Scientist: The target is a DM13 domain-containing protein from Candidatus Peregrinibacteria, possibly just one domain of it.

Target sequence: MKKSSLLLCCTALLLTACGTGMRKQATLEERMANPLFAERYAEEMVDRMVEYAIRKDPLLEDTKKAALIEDARKEWLEKARVARKEQNKGIHGLLISINEDVKGEILYVGNTLYTDTVFDTAPGPNLHFYVTTVPDPRDVEFPDETAVDIGKLDSAYGAQAYAVPTVDDALQYQTAVLWDNDIGRLYGFAQLTK

Starting nanobody, numbered sequentially: QVQLVESGGRLVQTGGSLRLSCAASGDTSNVRIYGWFRQAPGKEREFVAAIFWNNGRTYYADSVAGRFTISRDNAKNTVALQMNSLKPEDTAIYYCAALDVAAESLGYNYWGQGTQVTVSS

Predicted starting complex, target first:
């Protein structure tokens, strides 16, 4: 019984390889957990499979390969539909550049904030995502009283996911903000809706 | 259901230019490819050009490559065919077609009524 507790302490006994865990490149399966990434990837897969038929690609002369391509089209079409349904459970919006160049779509679903594959921001010394109830952070001294810091950017580019701390459900958290904590600069924000 | 309406077909002289337009309406959410086809009297309908809506990739029949350009206008949900250096052989009814990737069988699922292009010598 007590020695089972030491199995849970493998993280305490494991050194650099386990305890610090070099961040492994995310797999496709892990990336597909982001509904914005999943929809885009799945739609591109469908488009590529359809292209073979439209071009009458010589690959289609092989009936086994033709069947694989058709099966992939149907499978990935369903994956795109599922990703869209997942997005519909949340709120989303496009980033608006304010003092720096930013672009991309933000999805807030459950306890997670996602960026899409085309997310792009000018870098900053300490750039963070926030969520707030304030519709426009320019109308207040940001960070405002309701603003929740959800973390330093992992990257200025591409599809990402950020854990959002539990917030008061009675408050309407519908604004995602890019803010640099060190230079006190509003980069941009997204107003999120259904 | 998707509705396609072509416009712009008319009589032009050899060497002339003409722009066709196709307006798409209805539920186009799964339409990923728009195409232009043509049919001359006594001939089978033939492929002219296609465009992938999301990435803009284009394909052309060999007989029109370099002379015709397919393009899209996302805001107006329209597809255009710019036809330059027209030849009498280009005389045909031109059809807009749409491929719905969600359809049970793969192929162009929606067709317009066609617009006549006549190229005089």
């Amino acid at each position: 019984m007590k020695k089972s507790s030491l199995l849970l302490c493998c993280t305490a006994l494991l050194l650099t390889a386990c305890g610090t865990g070099m961040r492994k490149q995310a797999t496709l399966e892990e990336r597909m957990a982001n509904p914005l990434f999943a929809e885009r990837y799945a739609e591109e897969m469908v488009d590529r499979m359809v292209e073979y038929a439209i071009r009458k690609d010589p690959l289609l002369e092989d009936t086994k390969k033709a069947a694989l391509i058709e099966d992939a089209r149907k499978e990935w079409l369903e994956k795109a539909r599922v990703a869209r349904k997942e997005q519909n459970k949340g709120i989303h919006g496009l980033l608006i550049s304010i003092n720096e160049d930013v672009k991309g779509e933000i999805l807030y679903v459950g306890n997670t904030l996602y960026t899409d594959t085309v997310f792009d921001t000018a870098p900053g010394p300490n750039l963070h995502f926030y969520v707030t109830t304030v519709p426009d952070p320019r109308d207040v001294e940001f960070p405002d009283e309701t603003a929740v810091d959800i973390g330093k950017l992992d990257s200025a580019y591409g599809a990402q996911a950020y854990a959002v701390p539990t917030v008061d459900d009675a408050l309407q958290y519908q604004t995602a903000v890019l803010w640099d904590n060190d230079i006190g600069r509003l980069y941009g924000f997204a107003q999120l809706t259904k | 259901q998707v509705q396609l309406v072509e416009s712009g077909g008319r009589l032009v002289q050899t060497g002339g230019s003409l722009r066709l337009s196709c307006a798409a309406s209805g539920d186009t959410s799964n339409v990923r490819i728009y195409g232009w086809f043509r049919q001359a009297p006594g001939k089978e309908r033939e492929f002219v050009a296609a465009i992938f809506w999301n990435n803009g990739r284009t394909y052309y029949a060999d007989s029109v490559a370099g002379r015709f350009t397919i393009s899209r206008d996302n805001a107006k949900n329209t597809v255009a065919l710019q036809m330059n250096s027209l030849k009498p052989e280009d005389t045909a009814i031109y059809y807009c077609a749409a491929l719905d990737v969600a359809a049970e069988s793969l192929g162009y699922n929606y067709w317009g009524q066609g617009t006549q292009v006549t190229v005089s010598s």

Colleague: All structures and outcomes here are computed predictions rather than measurements.

Scientist: The first variant changes the binder's arginine 32 to histidine, leucine 99 to methionine and tyrosine 108 to isoleucine. On the target, Arg32 forms salt bridges with Glu43 and Asp47, Leu99 touches Val50, and Tyr108 touches Ile54. Is predicted binding diminished?

Colleague: No, it is about the same, so the starting design remains the baseline. His32 hydrogen-bonds to Asp47, Met99 meets Ile54, and Ile108 makes no lasting contact. New hydrogen bonds from the binder's backbone to the target's Arg73 may offset the losses.

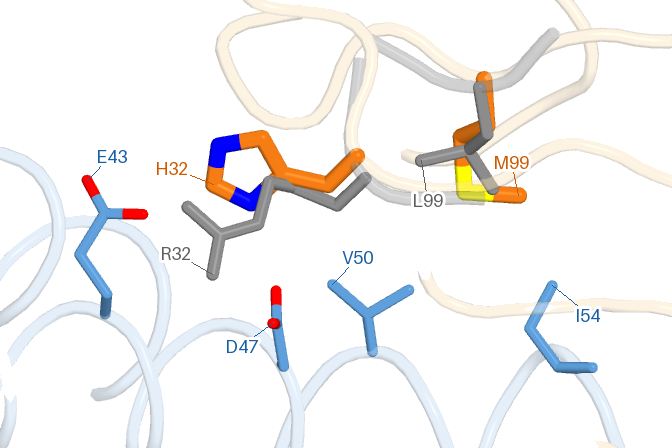
Arginine 32 to histidine and leucine 99 to methionine, with old side chains gray, new ones orange, and target Glu43, Asp47, Val50 and Ile54 blue. Only one of the repeated predictions is pictured each time, with dashes for its possible hydrogen bonds; some don't hold up in repeat predictions, and the text doesn't count them.

Scientist: Val101, in the binder's CDR3 loop, rests against the target's Val46, and its backbone hydrogen-bonds to Arg73. Does valine 101 to arginine raise, lower or preserve predicted binding?

Colleague: It lowers it, leaving no reliable placement of the binder. The long side chain may fit poorly in these surroundings.

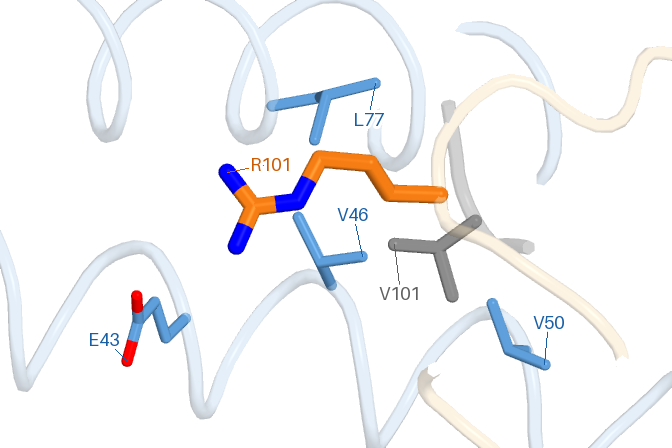
Valine 101 to arginine, overlaid on the earlier pose, near target Glu43, Val46, Val50 and Leu77.

Scientist: Arg57, in CDR2, pairs with the target's Glu44 and Glu51 but also lies near its Arg48. Is arginine 57 to glutamate expected to enhance or reduce affinity?

Colleague: It is expected to reduce it, and the binding position is uncertain. The target's glutamates probably repel another acid.

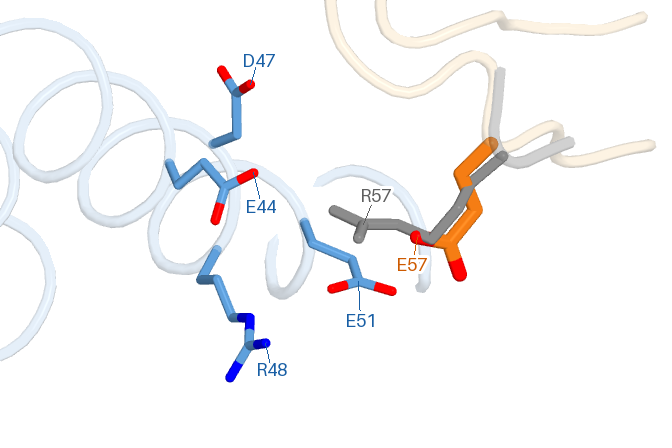
Arginine 57 to glutamate near target Glu44, Asp47, Arg48 and Glu51.

Scientist: Ala103, in CDR3, only grazes the target's Arg73. After alanine 103 to aspartate, is the binder predicted to attach better?

Colleague: No, less well, and without a dependable pose. So marginal a contact does not explain the loss.

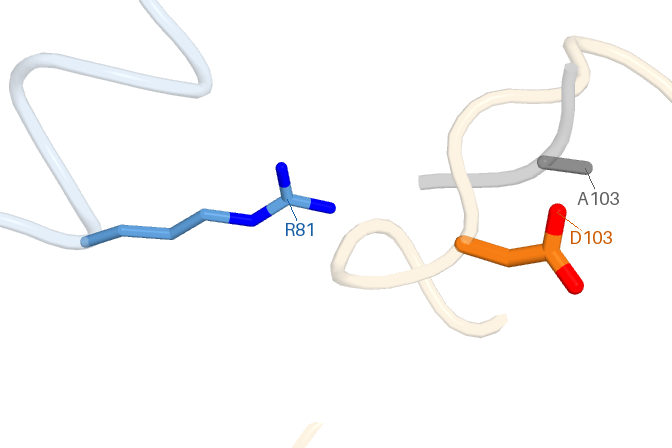
Alanine 103 to aspartate near target Arg81.

Scientist: Back to CDR3's Leu99, against the target's Val50. Does leucine 99 to arginine enhance modelled binding?

Colleague: No, it reduces it, and no clear arrangement emerges. A charge is probably unwelcome on this nonpolar patch.

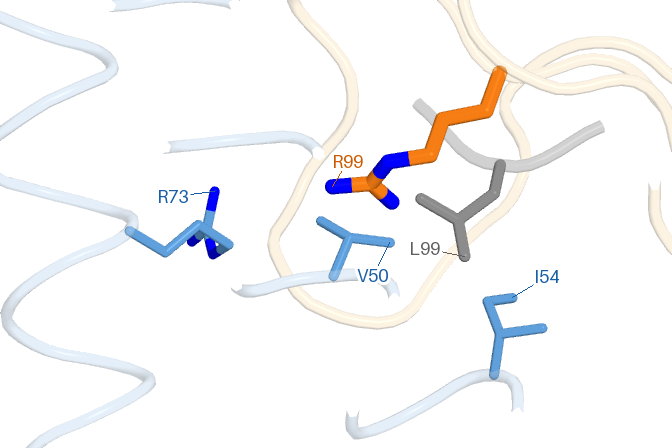
Leucine 99 to arginine near target Val50, Ile54 and Arg73.

Scientist: Arginine 57 to glutamine puts a neutral residue where the binder pairs with the target's Glu44 and Glu51. Is predicted binding diminished?

Colleague: Yes, and the placement is doubtful. Since glutamate and glutamine both fall short, the positive charge seems to matter.

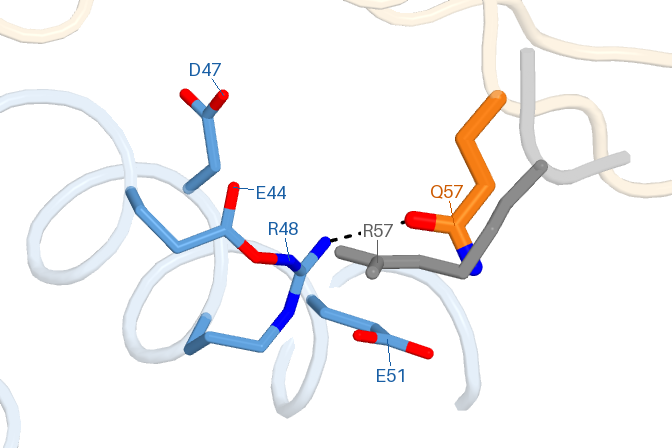
Arginine 57 to glutamine near target Glu44, Asp47, Arg48 and Glu51.

Scientist: Does leucine 99 to isoleucine, at the contact with the target's Val50, raise, lower or preserve computed binding?

Colleague: It raises it, making this the baseline. Ile99 meets the target's Ile54, the binder's Ala103 backbone hydrogen-bonds to Arg73, and its Glu104 forms a salt bridge with Lys74. Branching nearer the backbone may seat the loop better.

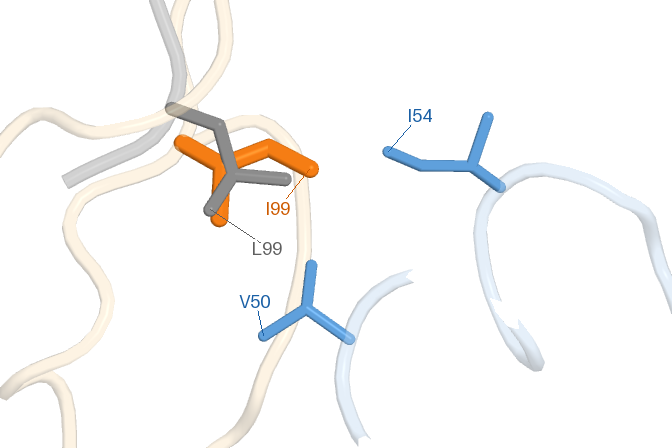
Leucine 99 to isoleucine near target Val50 and Ile54.

Scientist: Next come valine 101 to alanine, alanine 102 to valine and leucine 106 to isoleucine, all in CDR3. On the target, Val101 contacts Val46 and Arg73, Ala102 brushes Arg73 and Leu77, and Leu106 lies against Val50 and Arg73. What is expected for affinity?

Colleague: A large reduction, with no trustworthy pose. The loop may lose its fit, though no single replacement can be blamed.

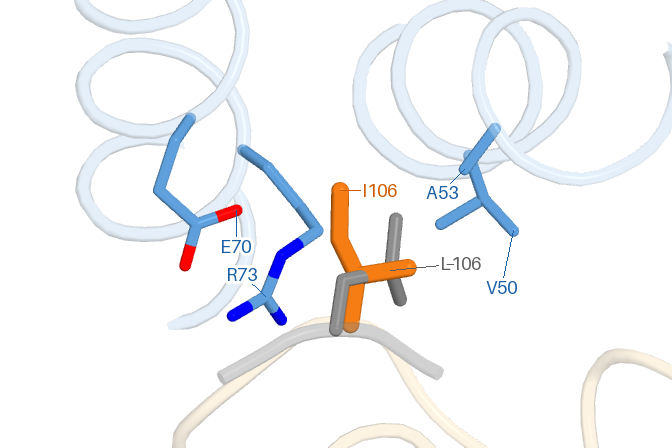
Leucine 106 to isoleucine near target Val50, Ala53, Glu70 and Arg73.

Scientist: With just leucine 106 to glutamate, at that contact with the target's Val50 and Arg73, is the binder predicted to attach better?

Colleague: No, far less well. Glu106 lies near the target's Glu70, and the binder's Glu104 loses its salt bridge to Lys74. Repulsion and lost nonpolar contact probably both contribute.

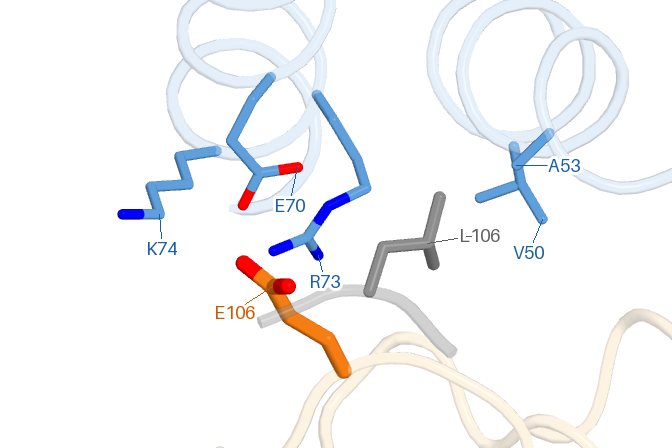
Leucine 106 to glutamate near target Val50, Ala53, Glu70, Arg73 and Lys74.

Scientist: Val101 still contacts the target's Val46 and Arg73. With Ile99 present, does valine 101 to arginine enhance modelled binding?

Colleague: No, it reduces it. Arg101 forms a salt bridge with the target's Glu43, but the binder's Ile33 loses Val50 and its Ile99 loses Ile54. In this setting, the charge pair seems to cost nonpolar packing.

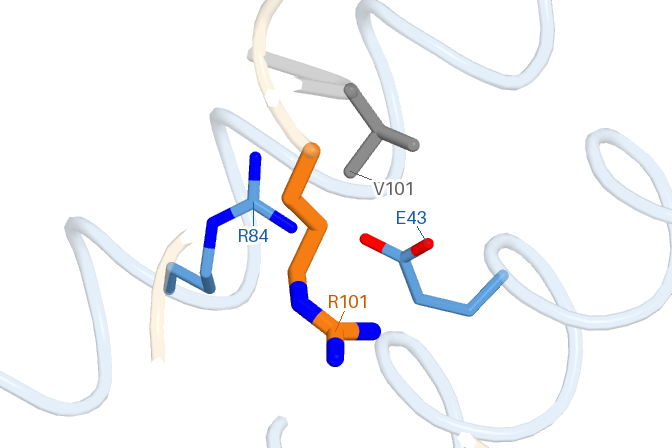
Valine 101 to arginine, with the old binder overlaid on the new pose, near target Glu43 and Arg84.

Scientist: Ala103 now hydrogen-bonds to the target's Arg73 through its backbone. Is predicted binding diminished by alanine 103 to lysine?

Colleague: No, it is about level, and the baseline stays. The binder's Tyr59 loses its packing against the target's Arg55, but the backbone bond survives, presumably because it does not use the side chain.

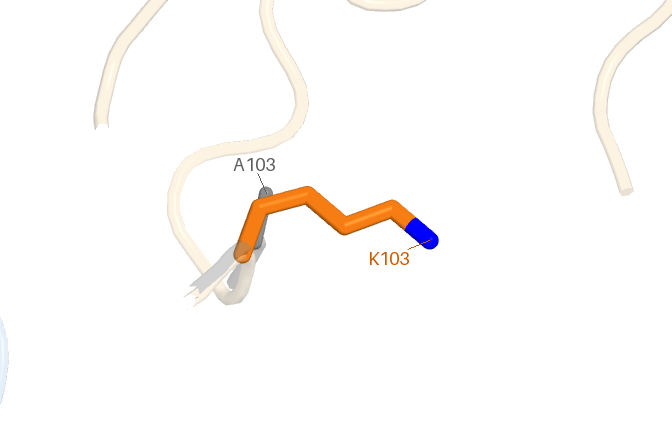
Alanine 103 to lysine, with no target residue near enough to draw.

Scientist: Take isoleucine 99 to serine, valine 101 to glycine and leucine 106 to valine. On the target, Ile99 touches Ile54, Val101 touches Val46 and Arg73, and Leu106 touches Val50 and Arg73. Do they raise, lower or preserve computed binding?

Colleague: They lower it greatly, leaving the pose unresolved. Together they probably remove too much nonpolar surface.

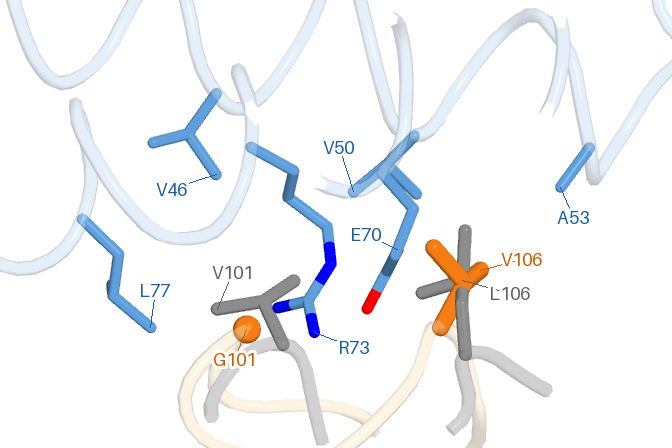
Leucine 106 to valine and valine 101 to glycine near target Val46, Val50, Ala53 and Arg73.

Scientist: Ile33, in CDR1, sits against the target's Val50 and Ile54. Is isoleucine 33 to lysine expected to enhance or reduce affinity?

Colleague: It is expected to reduce it sharply, with no convincing placement. Burying a charge against those hydrocarbon side chains is likely costly.

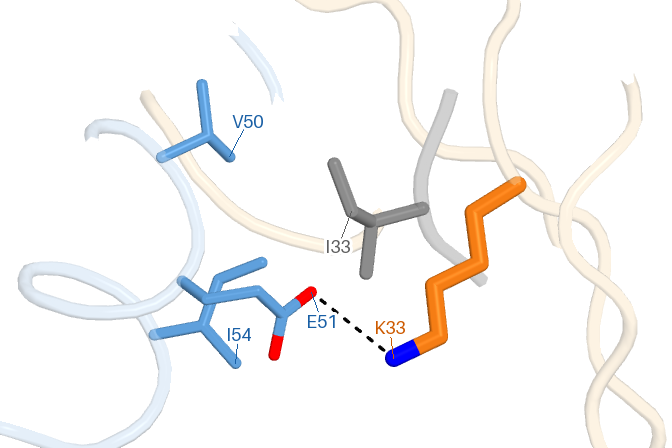
Isoleucine 33 to lysine near target Val50, Glu51 and Ile54.

Scientist: CDR3's Tyr108 now only skims the target's Ile54. After tyrosine 108 to methionine, is the binder predicted to attach better?

Colleague: No, much less well, and its position is unclear. The contacts do not explain this, especially as the earlier combination containing Ile108 holds level.

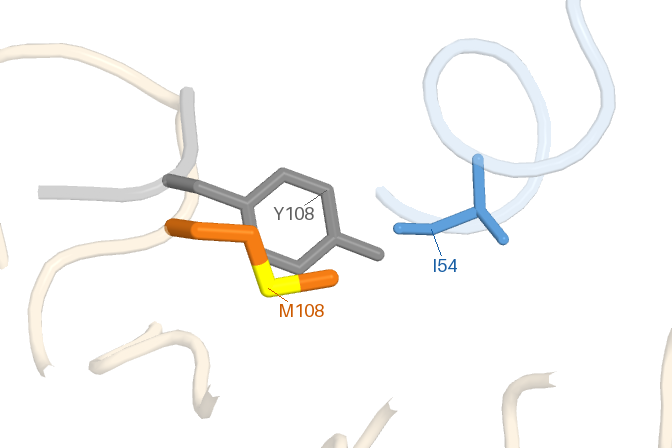
Tyrosine 108 to methionine near target Ile54.

Scientist: Phe52, in CDR2, lies against the target's Asp47, Glu51 and Ile54. Does phenylalanine 52 to asparagine enhance modelled binding?

Colleague: Yes, greatly, and this becomes the baseline. Asn52 hydrogen-bonds to Asp47 and Glu51, which probably prefer an amide to a nonpolar ring. The binder's Asn54 also bonds to Asp47, and its framework Phe47 reaches the target's Ile54 and Arg55, although Arg32, Tyr59 and Ile99 lose some packing.

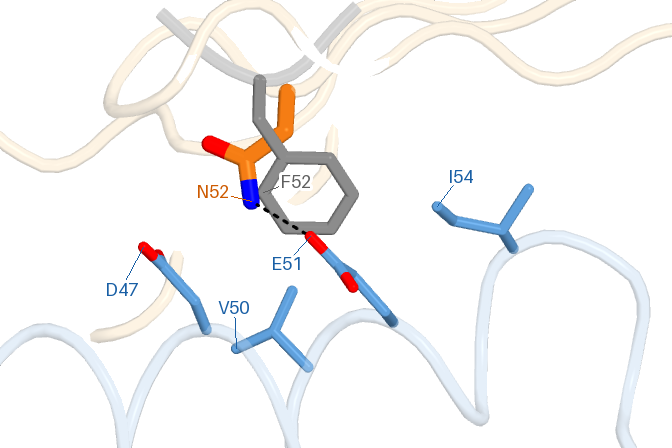
Phenylalanine 52 to asparagine near target Asp47, Val50, Glu51 and Ile54.

Scientist: Now tyrosine 34 to phenylalanine in CDR1, with valine 101 to arginine and asparagine 109 to phenylalanine in CDR3. Tyr34 and Asn109 have no stable target contacts, while Val101 touches the target's Val50 and Leu77 and backbone-bonds to Arg73. Is predicted binding diminished?

Colleague: No, it is enhanced, and all three join the baseline. Arg101 forms salt bridges with the target's Glu43 and Asp47, lies against Val46 and Val50, and keeps the backbone bond. Phe109 and the framework's Phe37 cover the target's Ile54 and Lys56, while Phe34 just brushes Ile54. The binder's Asn54 and Asn55 lose their bonds to Asp47. The changed surroundings may now accommodate arginine, but no replacement can be credited alone.

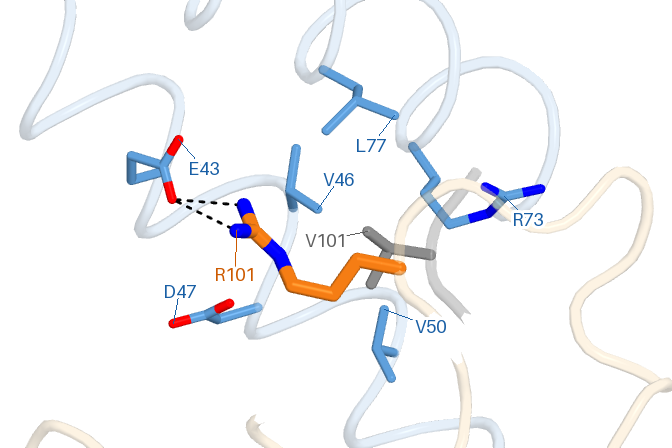
Valine 101 to arginine near target Glu43, Val46, Asp47, Val50, Arg73 and Leu77.

Scientist: Ala103 retains its backbone bond to the target's Arg73. Does alanine 103 to serine raise, lower or preserve computed binding?

Colleague: It roughly preserves it, so the baseline stays. The bond persists, though the binder's Arg101 loses contact with the target's Val50. The serine side chain seems to add little.

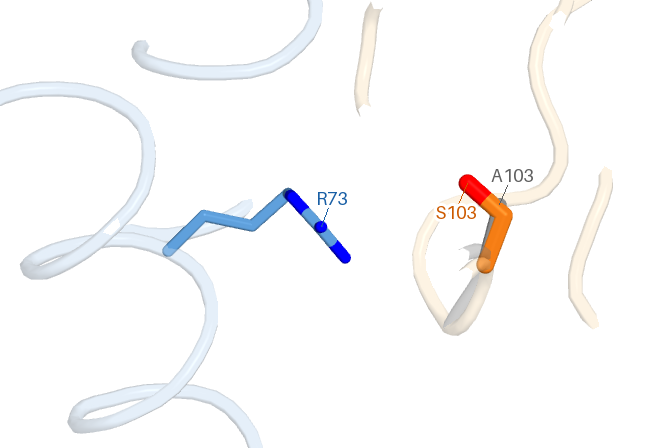
Alanine 103 to serine near target Arg73.

Scientist: Which design is best overall?

Colleague: The one carrying Phe34, Asn52, Ile99, Arg101 and Phe109. It is predicted to bind far better than the start, with a confidently modelled interface.

Final sequence: QVQLVESGGRLVQTGGSLRLSCAASGDTSNVRIFGWFRQAPGKEREFVAAINWNNGRTYYADSVAGRFTISRDNAKNTVALQMNSLKPEDTAIYYCAAIDRAAESLGYFYWGQGTQVTVSS

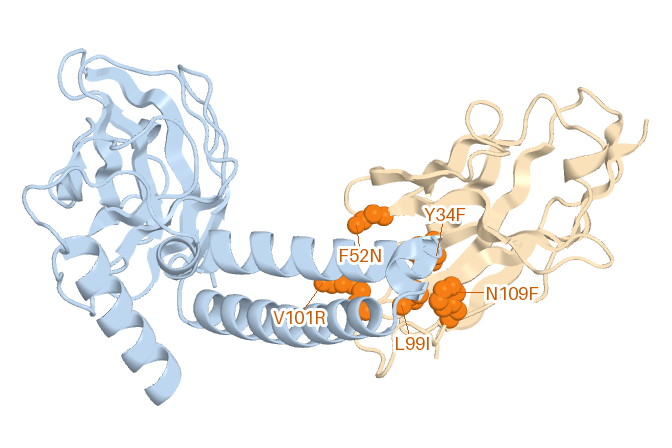
The final complex, with the target pale blue, the binder pale orange, and side chains differing from the start as orange spheres.

Scientist: What does this target want from a binder?

Colleague: The predictions favor nonpolar cover over the target's helical Val50, Ala53 and Ile54, supplied by the binder's Ile33, Ile99, Leu106 and aromatic Phe37, Phe47 and Phe109. The target's acidic Glu43, Glu44, Asp47 and Glu51 suit positive charges and hydrogen-bond donors: Arg32, Arg57, Asn52 and Tyr59. Arg101 joins them, but is favored only with the accompanying replacements. CDR3 also holds the target's Glu70, Arg73 and Lys74 through hydrogen bonds and the Glu104 salt bridge.

On the binder, the predictions argue against lysine at 33, arginine at 99, acids at 103 or 106, methionine at 108, removing the positive charge at 57, and shrinking the nonpolar CDR3 side chains together.